Mutating a minibinder against UDP-N-acetylmuramate--alanine ligase

The target is UDP-N-acetylmuramate--alanine ligase from Pseudomonadota.

Target sequence: IEEEIREYLALFHGDTQPGILRRLRETALDWMGQLTQFNPYLTGAVLNGTAGVHSDIHLQVFCDNPKEVAIHLLNAGIQYDVSETRHFAGRGAVETLSFIVRDGDGNAVGLHVALYDTNDLRGAVRADARGRQARANAASVRALLDVG

Starting binder sequence: MSQKAKAIKESLEWIREVAGSENLVKLLARALSYLEPFDNVKLIGKEAEKISETITEYTFVPIADRFLFIIEIVANDDDPNDMAWKLSAPILNN

Predicted structure:
């Protein structure tokens, strides 16, 4: 019964989860393109397909000078916050940039960029091999969009 | 001493004096490191406010070249490892 109500509300409001997911993935890919010099990866609900209308986009970058990402945003006139979030390996904290972007339909979407150094990438590969949270580069995200 | 070095020193000395915590000095230094690329840094505000019986918020407002930043630190007075920080770069109106 909840599923029937959810489908009714989606028809009334004009959006479906597959359409929302696609729009979020397109938005993520666009931003990964803007951040290509920082080795961006998509993770979380937008990657695994569980994202909905209120989901934020979560990116990870792996670079030697992660504070340059903040300068990039500042030069683009983007208001942002920096805070600490949990490291993907569960150890210590990582600095994360958070800001608002617009999707292809003009909707406001939260975007979060976790700032890792290049040494963290090796640990990320090891975590994926254990069946933990996956992450995807831009080519993989583009491939997801092409099949759907 | 440059204006930037004075602003950094003033901020670190102030939080050390008010809070008595080397952990907070180190945490503020991490937040201030985001100002390293700028030539001219000036501190235009600093404040400590008790939010609750055990929680204090410290606020710093530097201007770096033409950019305004806001640094907020929230600390548990009874646990030196229970603290968080945020740096914001708000967009200045026209």
């Amino acid at each position: 019964i909840e599923e029937e109500i959810r489908e009714y509300l989606a028809l009334f409001h004009g959006d479906t989860q597959p359409g929302i997911l696609r729009r979020l993935r397109e938005t993520a890919l666009d931003w990964m393109g803007q951040l290509t010099q920082f080795n961006p990866y998509l993770t979380g609900a937008v990657l695994n397909g569980t994202a909905g209308v209120h989901s934020d986009i979560h990116l990870q970058v792996f670079c030697d000078n992660p504070k340059e990402v903040a300068i990039h945003l500042l030069n683009a006139g983007i208001q942002y916050d920096v805070s600490e979030t949990r490291h993907f390996a569960g150890r210590g904290a990582v600095e994360t940039l958070s800001f608002i972007v617009r999707d292809g339909d003009g909707n406001a979407v939260g975007l979060h960029v976790a700032l890792y150094d290049t040494n963290d990438l090796r640990g990320a590969v090891r975590a994926d091999a254990r069946g933990r949270q996956a992450r995807a580069n831009a080519a993989s995200v583009r491939a997801l969009l092409d099949v759907g | 001493m440059s204006q930037k070095a004075k602003a950094i020193k003033e901020s670190l000395e102030w939080i050390r004096e008010v809070a008595g915590s080397e952990n907070l000095v180190k945490l503020l230094a991490r937040a201030l490191s985001y100002l390293e690329p700028f030539d001219n840094v000036k501190l235009i505000g600093k404040e400590a406010e008790k939010i609750s019986e055990t929680i204090t918020e410290y606020t710093f407002v530097p201007i770096a070249d033409r950019f305004l930043f806001i640094i907020e630190i929230v600390a548990n007075d009874d646990d030196p490892n229970d603290m968080a920080w945020k740096l914001s770069a708000p967009i200045l109106n026209n």

All structures and outcomes here are computed predictions, untested by experiment.

What happens when K86L replaces a lysine in the binder's fourth strand that rests against target D81? Affinity is expected to stay about the same, so the starting design remains the baseline, the best design so far and the one used for comparison. Leucine still lies against D81. Farther along, binder P90 gains a backbone hydrogen bond to target Q79, while binder I91 loses its contacts with target G77, I78 and Q79. The lysine's positive charge seems to be dispensable, despite its acidic neighbor.

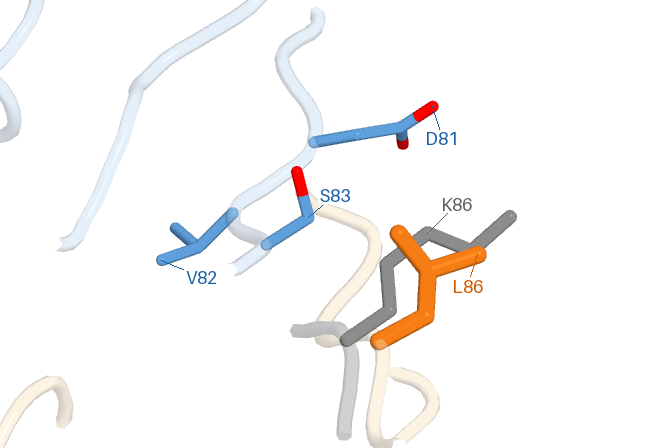
K86L near target D81, V82 and S83, with the old side chain in gray, the new one in orange and target residues in blue. These views use one predicted model apiece and draw its polar contacts as dashes; the description keeps to bonds found in a majority of the models.

How does the binder respond to S88N, at a serine in the same strand that hydrogen bonds to target D81? Little change in affinity is expected, and the mutation is not kept. Asparagine preserves that bond and adds one to the backbone of target Y80. An extra hydrogen bond may bring no net gain when its partners must give up water to form it.

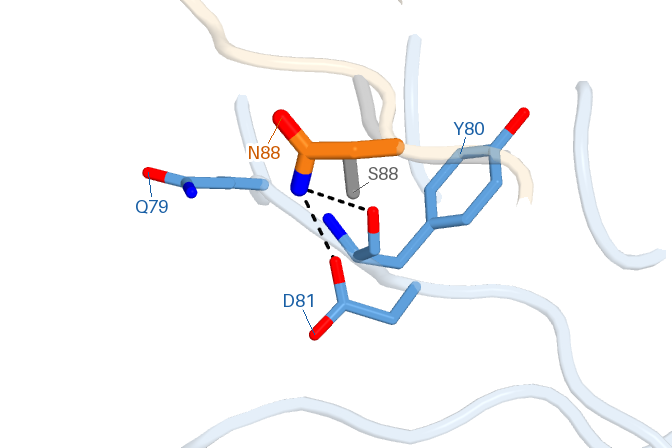
S88N beside target Q79, Y80 and D81.

What does Y34H do in the binder's second helix, where tyrosine packs against target K67, A70, V82 and E95 and hydrogen bonds to E95? It is expected to reduce affinity, so tyrosine stays. The variant cannot be placed reliably on the target, which leaves its contacts unknown. Histidine's smaller, more polar ring may cover this patch less well.

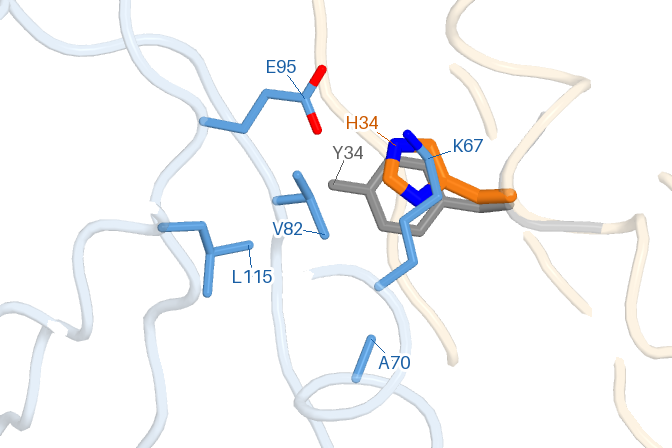
Y34H laid onto the baseline's pose, with target K67, A70, V82, E95 and L115.

What comes of F38W, which enlarges a binder loop residue that touches target L74? This mutation is expected to reduce affinity and is set aside. No dependable arrangement of the complex emerges. One possibility is that tryptophan's double ring is harder to accommodate in this loop than phenylalanine's single ring.

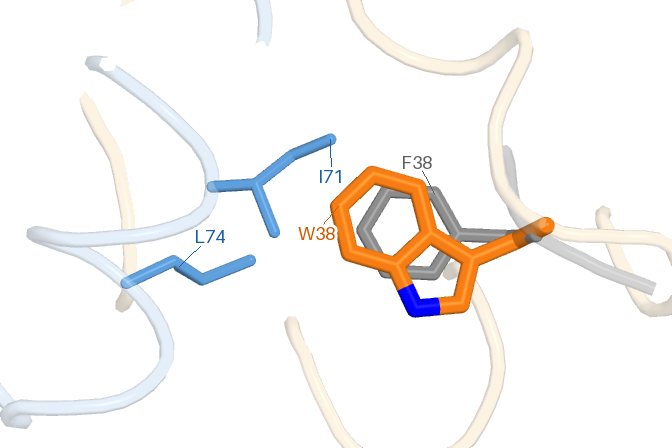
F38W next to target I71 and L74.

How does Y34L fare, putting leucine in place of the binder tyrosine that spans target K67, A70, V82 and E95? A reduction in affinity is expected, and the baseline stands. Where this variant sits on the target is uncertain. Leucine is hydrophobic but has neither a flat ring nor a hydroxyl for E95, which suggests that hydrophobicity alone is not enough here.

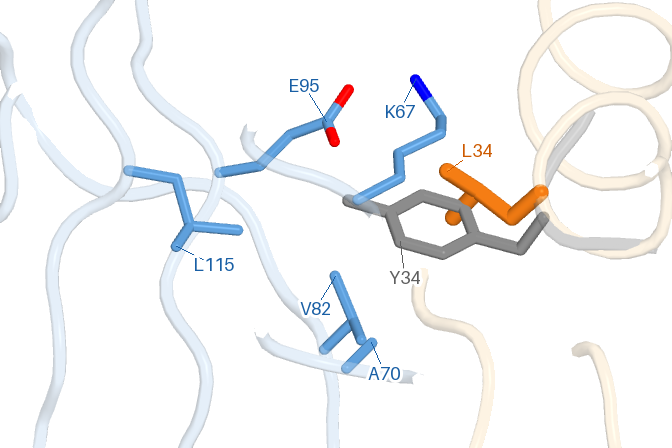
Y34L superimposed on the baseline's pose, among target K67, A70, V82, E95 and L115.

And Y34V, at the same tyrosine with its broad packing and its hydrogen bond to target E95? Valine is also expected to reduce affinity and is not adopted. Again the prediction settles on no clear binding position. This short, beta-branched side chain probably cannot reach across the patch, and it is generally less suited to a helix.

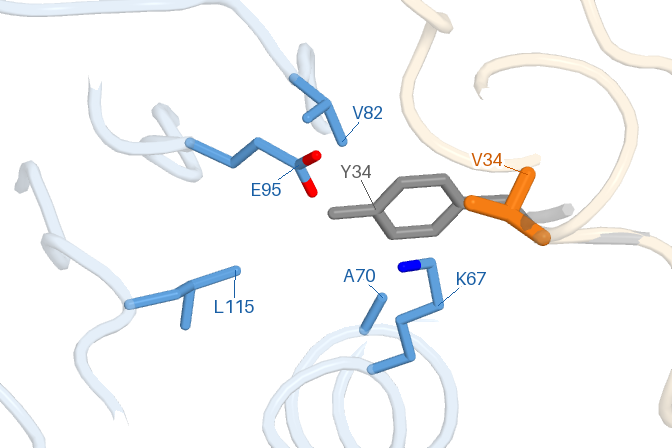
Y34V placed on the baseline's pose, with target K67, A70, V82, E95 and L115.

What is the effect of P90Y, at a proline in the binder's fourth strand that only grazes target Q79? It is expected to enhance affinity greatly, and this variant becomes the baseline. Tyrosine packs against Q79, and neighboring binder I91 gains a backbone hydrogen bond to the same residue. The ring probably gives the glutamine a broad surface to lie on, while removing proline may let the strand adopt a more regular shape. The trial does not separate these two effects.

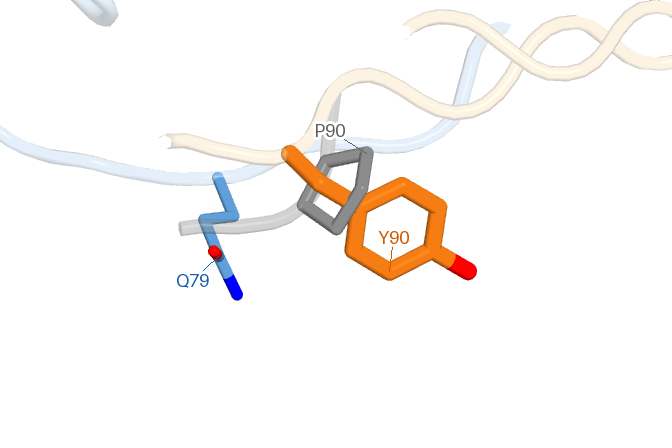
P90Y alongside target Q79.

With Y90 in place, what does F38W do, now that this binder loop phenylalanine touches target I71? Once more it is expected to reduce affinity, and F38 is retained. Tryptophan contacts target L74 instead of I71, and binder F69 also comes against L74. These new contacts apparently do not make up for the lost one, or for the cost of fitting a larger ring.

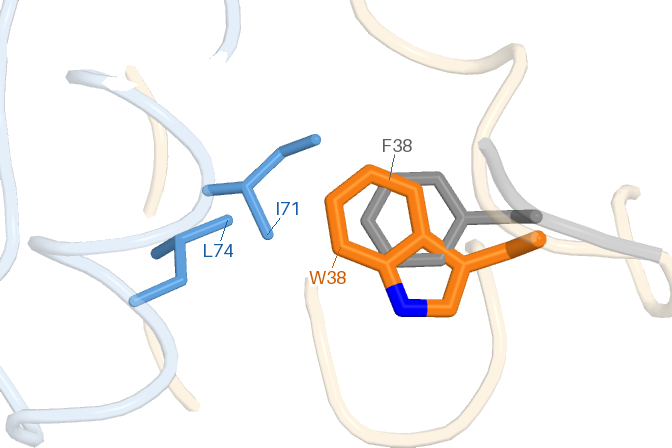
F38W in the Y90 baseline, with target I71 and L74.

How does Y34H play out on this baseline, where the tyrosine still meets target K67, A70, V82 and E95? A large reduction in affinity is expected, so the mutation is dropped. Histidine keeps the packing with V82 and E95 and even the hydrogen bond to E95, but it no longer reaches K67 or A70. Binder S33 also loses its hydrogen bond to target K67. Together with the leucine and valine trials, this suggests that tyrosine's value lies in spanning the target's helix and strands, and that the bond to E95 is not sufficient by itself.

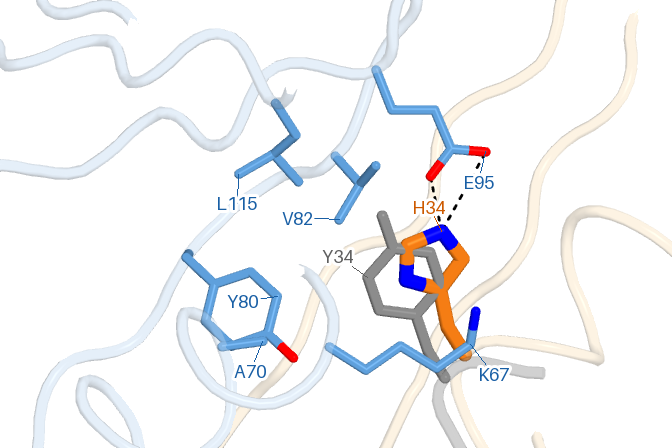
Y34H in the Y90 baseline, with target K67, A70, Y80, V82, E95 and L115.

What about L87W, at a binder strand leucine that packs against target Y80 and V82 and pairs with V82 through a backbone hydrogen bond? The mutation is expected to reduce affinity sharply, and leucine stays. No trustworthy model of the bound variant results. Tryptophan may be too bulky for this spot, pushing apart two strands that must lie close to pair.

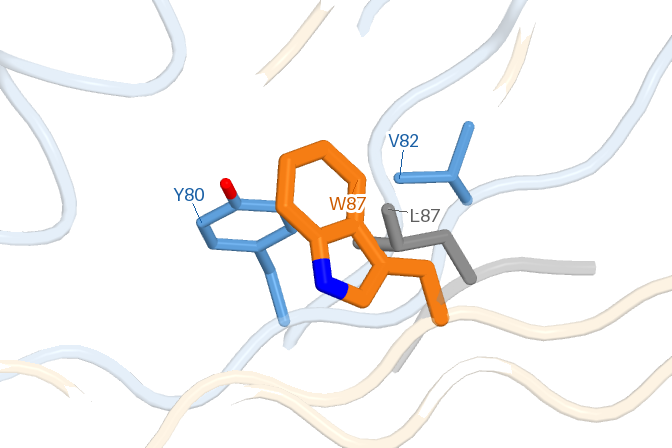
L87W beside target Y80 and V82.

What follows from K86P, at the binder lysine lying against target D81? Proline is expected to reduce affinity greatly and is not carried forward. The variant's placement is too uncertain to assign contacts. Since leucine is tolerated here in the starting design, the backbone is a likelier cause than the lost charge. Proline lacks an amide hydrogen and restricts backbone angles, so it could distort the strand just where binder L87 pairs with the target.

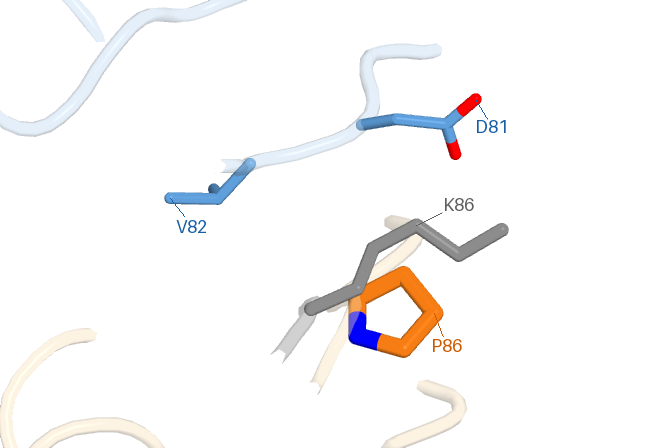
K86P near target D81 and V82.

What does R30Y change in the binder's second helix, where arginine forms salt bridges with target E84 and E95? The expected effect is reduced affinity, so the baseline keeps arginine. Tyrosine hydrogen bonds to target K67 and E95 and packs against E95. Elsewhere, binder F69 gains contact with target L74, and binder K86 with target S83. These additions probably cannot replace a positive charge set beside two glutamates.

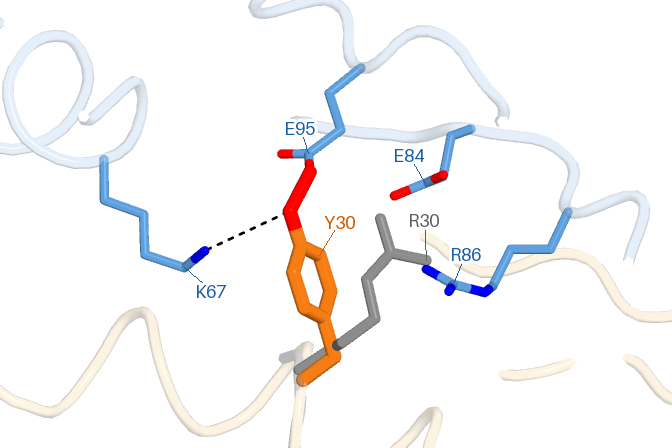
R30Y with target K67, E84, R86 and E95.

How does A89N turn out, at a binder strand alanine that touches target Y80 and shares a backbone hydrogen bond with it? It is expected to reduce affinity by a wide margin, and alanine remains. The prediction offers no firm picture of this complex. A larger, polar side chain may fit poorly where the methyl group sits, and asparagine's low preference for strands could also disturb the pairing.

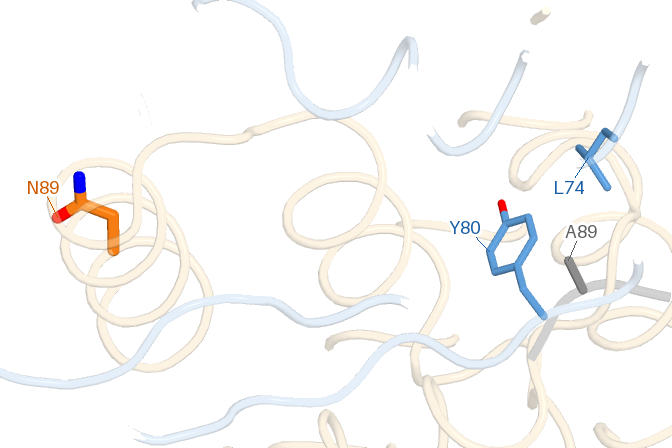
A89N overlaid on the baseline's pose, with target L74 and Y80.

What happens with W85F, where the binder's fourth-strand tryptophan packs against target V82, E84 and E95 and hydrogen bonds to E84? Phenylalanine is expected to enhance affinity, and it joins Y90 in the baseline. It touches the same target residues and hydrogen bonds to E84 through the backbone. Binder R30 gains a backbone hydrogen bond with target K67, while binder K86 loses contact with target D81. The smaller ring seems to supply the necessary packing while letting its surroundings settle more favorably.

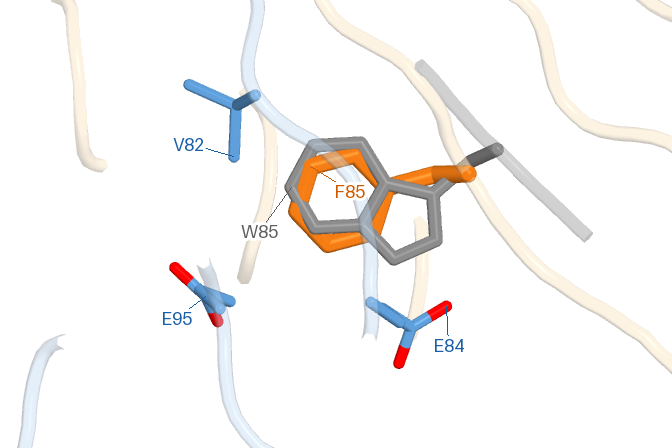
W85F against target V82, E84 and E95.

What is the result of M83Y, at a methionine earlier in that binder strand that only brushes target E84? Affinity is expected to be much reduced, so methionine is kept. Tyrosine packs against target R86, but the backbone hydrogen bond between binder F85 and target E84 disappears. Accommodating the ring may pull this end of the strand out of position. A lightly engaged residue, it seems, does not always leave useful room for a larger one.

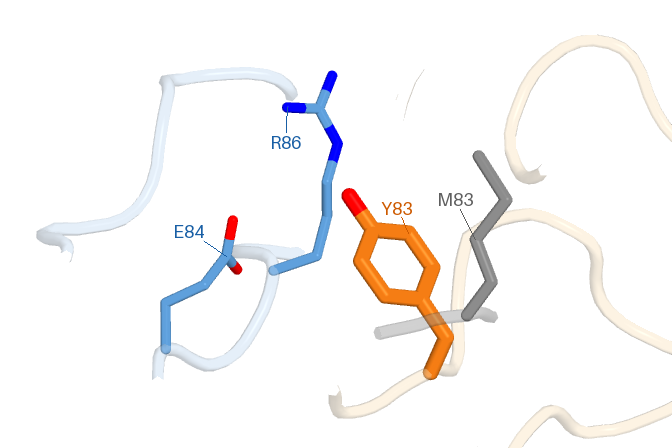
M83Y near target E84 and R86.

How does F67H affect the binder's third strand, where phenylalanine rests on target L74? This mutation is expected to reduce affinity, leaving the baseline unchanged. Histidine still touches L74, and binder F38 gains contact with it too, so the contacts alone do not explain the result. A polar ring is plausibly a poorer partner for leucine than a hydrophobic one.

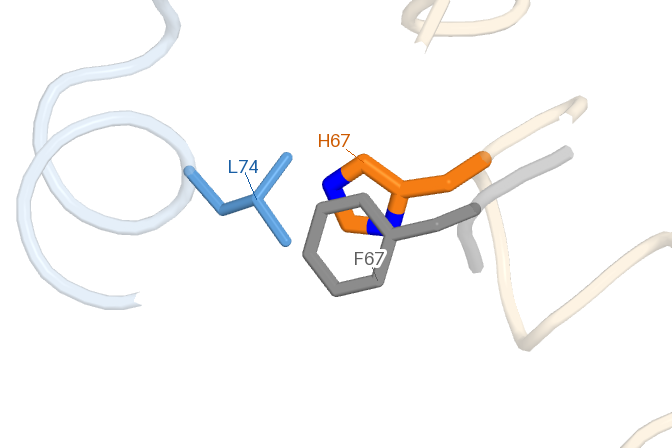
Binder mutation F67H beside target L74.

What does I91N do at a binder strand isoleucine that packs against target L74, G77 and Q79 and has a backbone hydrogen bond to Q79? It is expected to reduce affinity substantially, and isoleucine stays. Asparagine makes no lasting contact with the target, although binder F38 picks up contact with target L74. The hydrophobic side chain probably holds this end of the strand down, helping the backbone bond to form as well.

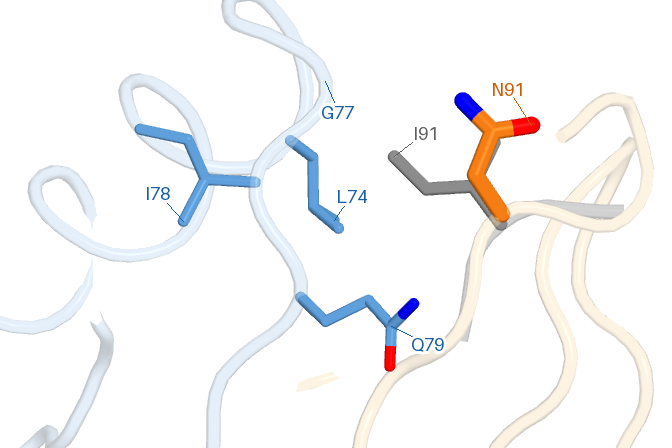
I91N with target L74, G77, I78 and Q79.

Which design comes out best overall? It is the one carrying P90Y and W85F, which together are expected to enhance affinity greatly over the starting design. Its interface is predicted with confidence.

Final binder sequence: MSQKAKAIKESLEWIREVAGSENLVKLLARALSYLEPFDNVKLIGKEAEKISETITEYTFVPIADRFLFIIEIVANDDDPNDMAFKLSAYILNN

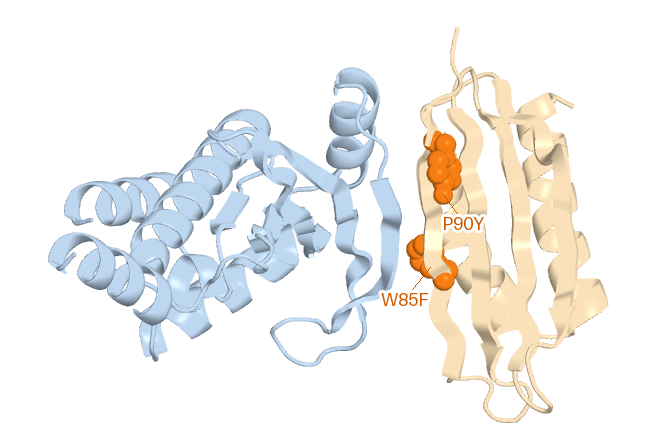
The whole final complex, with the target in pale blue, the binder in pale orange and the mutated side chains F85 and Y90 as orange spheres.

What does this target want from a binder? The predictions favor a strand that pairs with the target's own, with backbone hydrogen bonds from binder L87 to target V82 and from binder A89 to target Y80. A moderate hydrophobic side chain suits position 87, and a small one suits 89. Flanking them, the predictions favor phenylalanine over tryptophan at binder 85, tyrosine over proline at binder 90 against target Q79, and a hydrophobic binder I91 near target L74. There is some latitude at binder 86 and 88, where leucine and asparagine, respectively, leave the starting design's predicted affinity about the same.

On the binder's second helix, the predictions favor a positive R30 for target E84 and E95, and the full reach of Y34 from target K67 and A70 across to V82 and E95. Binder S33 adds a hydrogen bond to target K67, while the nonpolar binder residues P37 and F67 cover target I71 and L74. The predictions argue against proline at binder 86, larger rings at 38, 83 and 87, polar replacements at 67, 89 and 91, a smaller residue at 34, and loss of the charge at 30, even where such a mutation brings new contacts.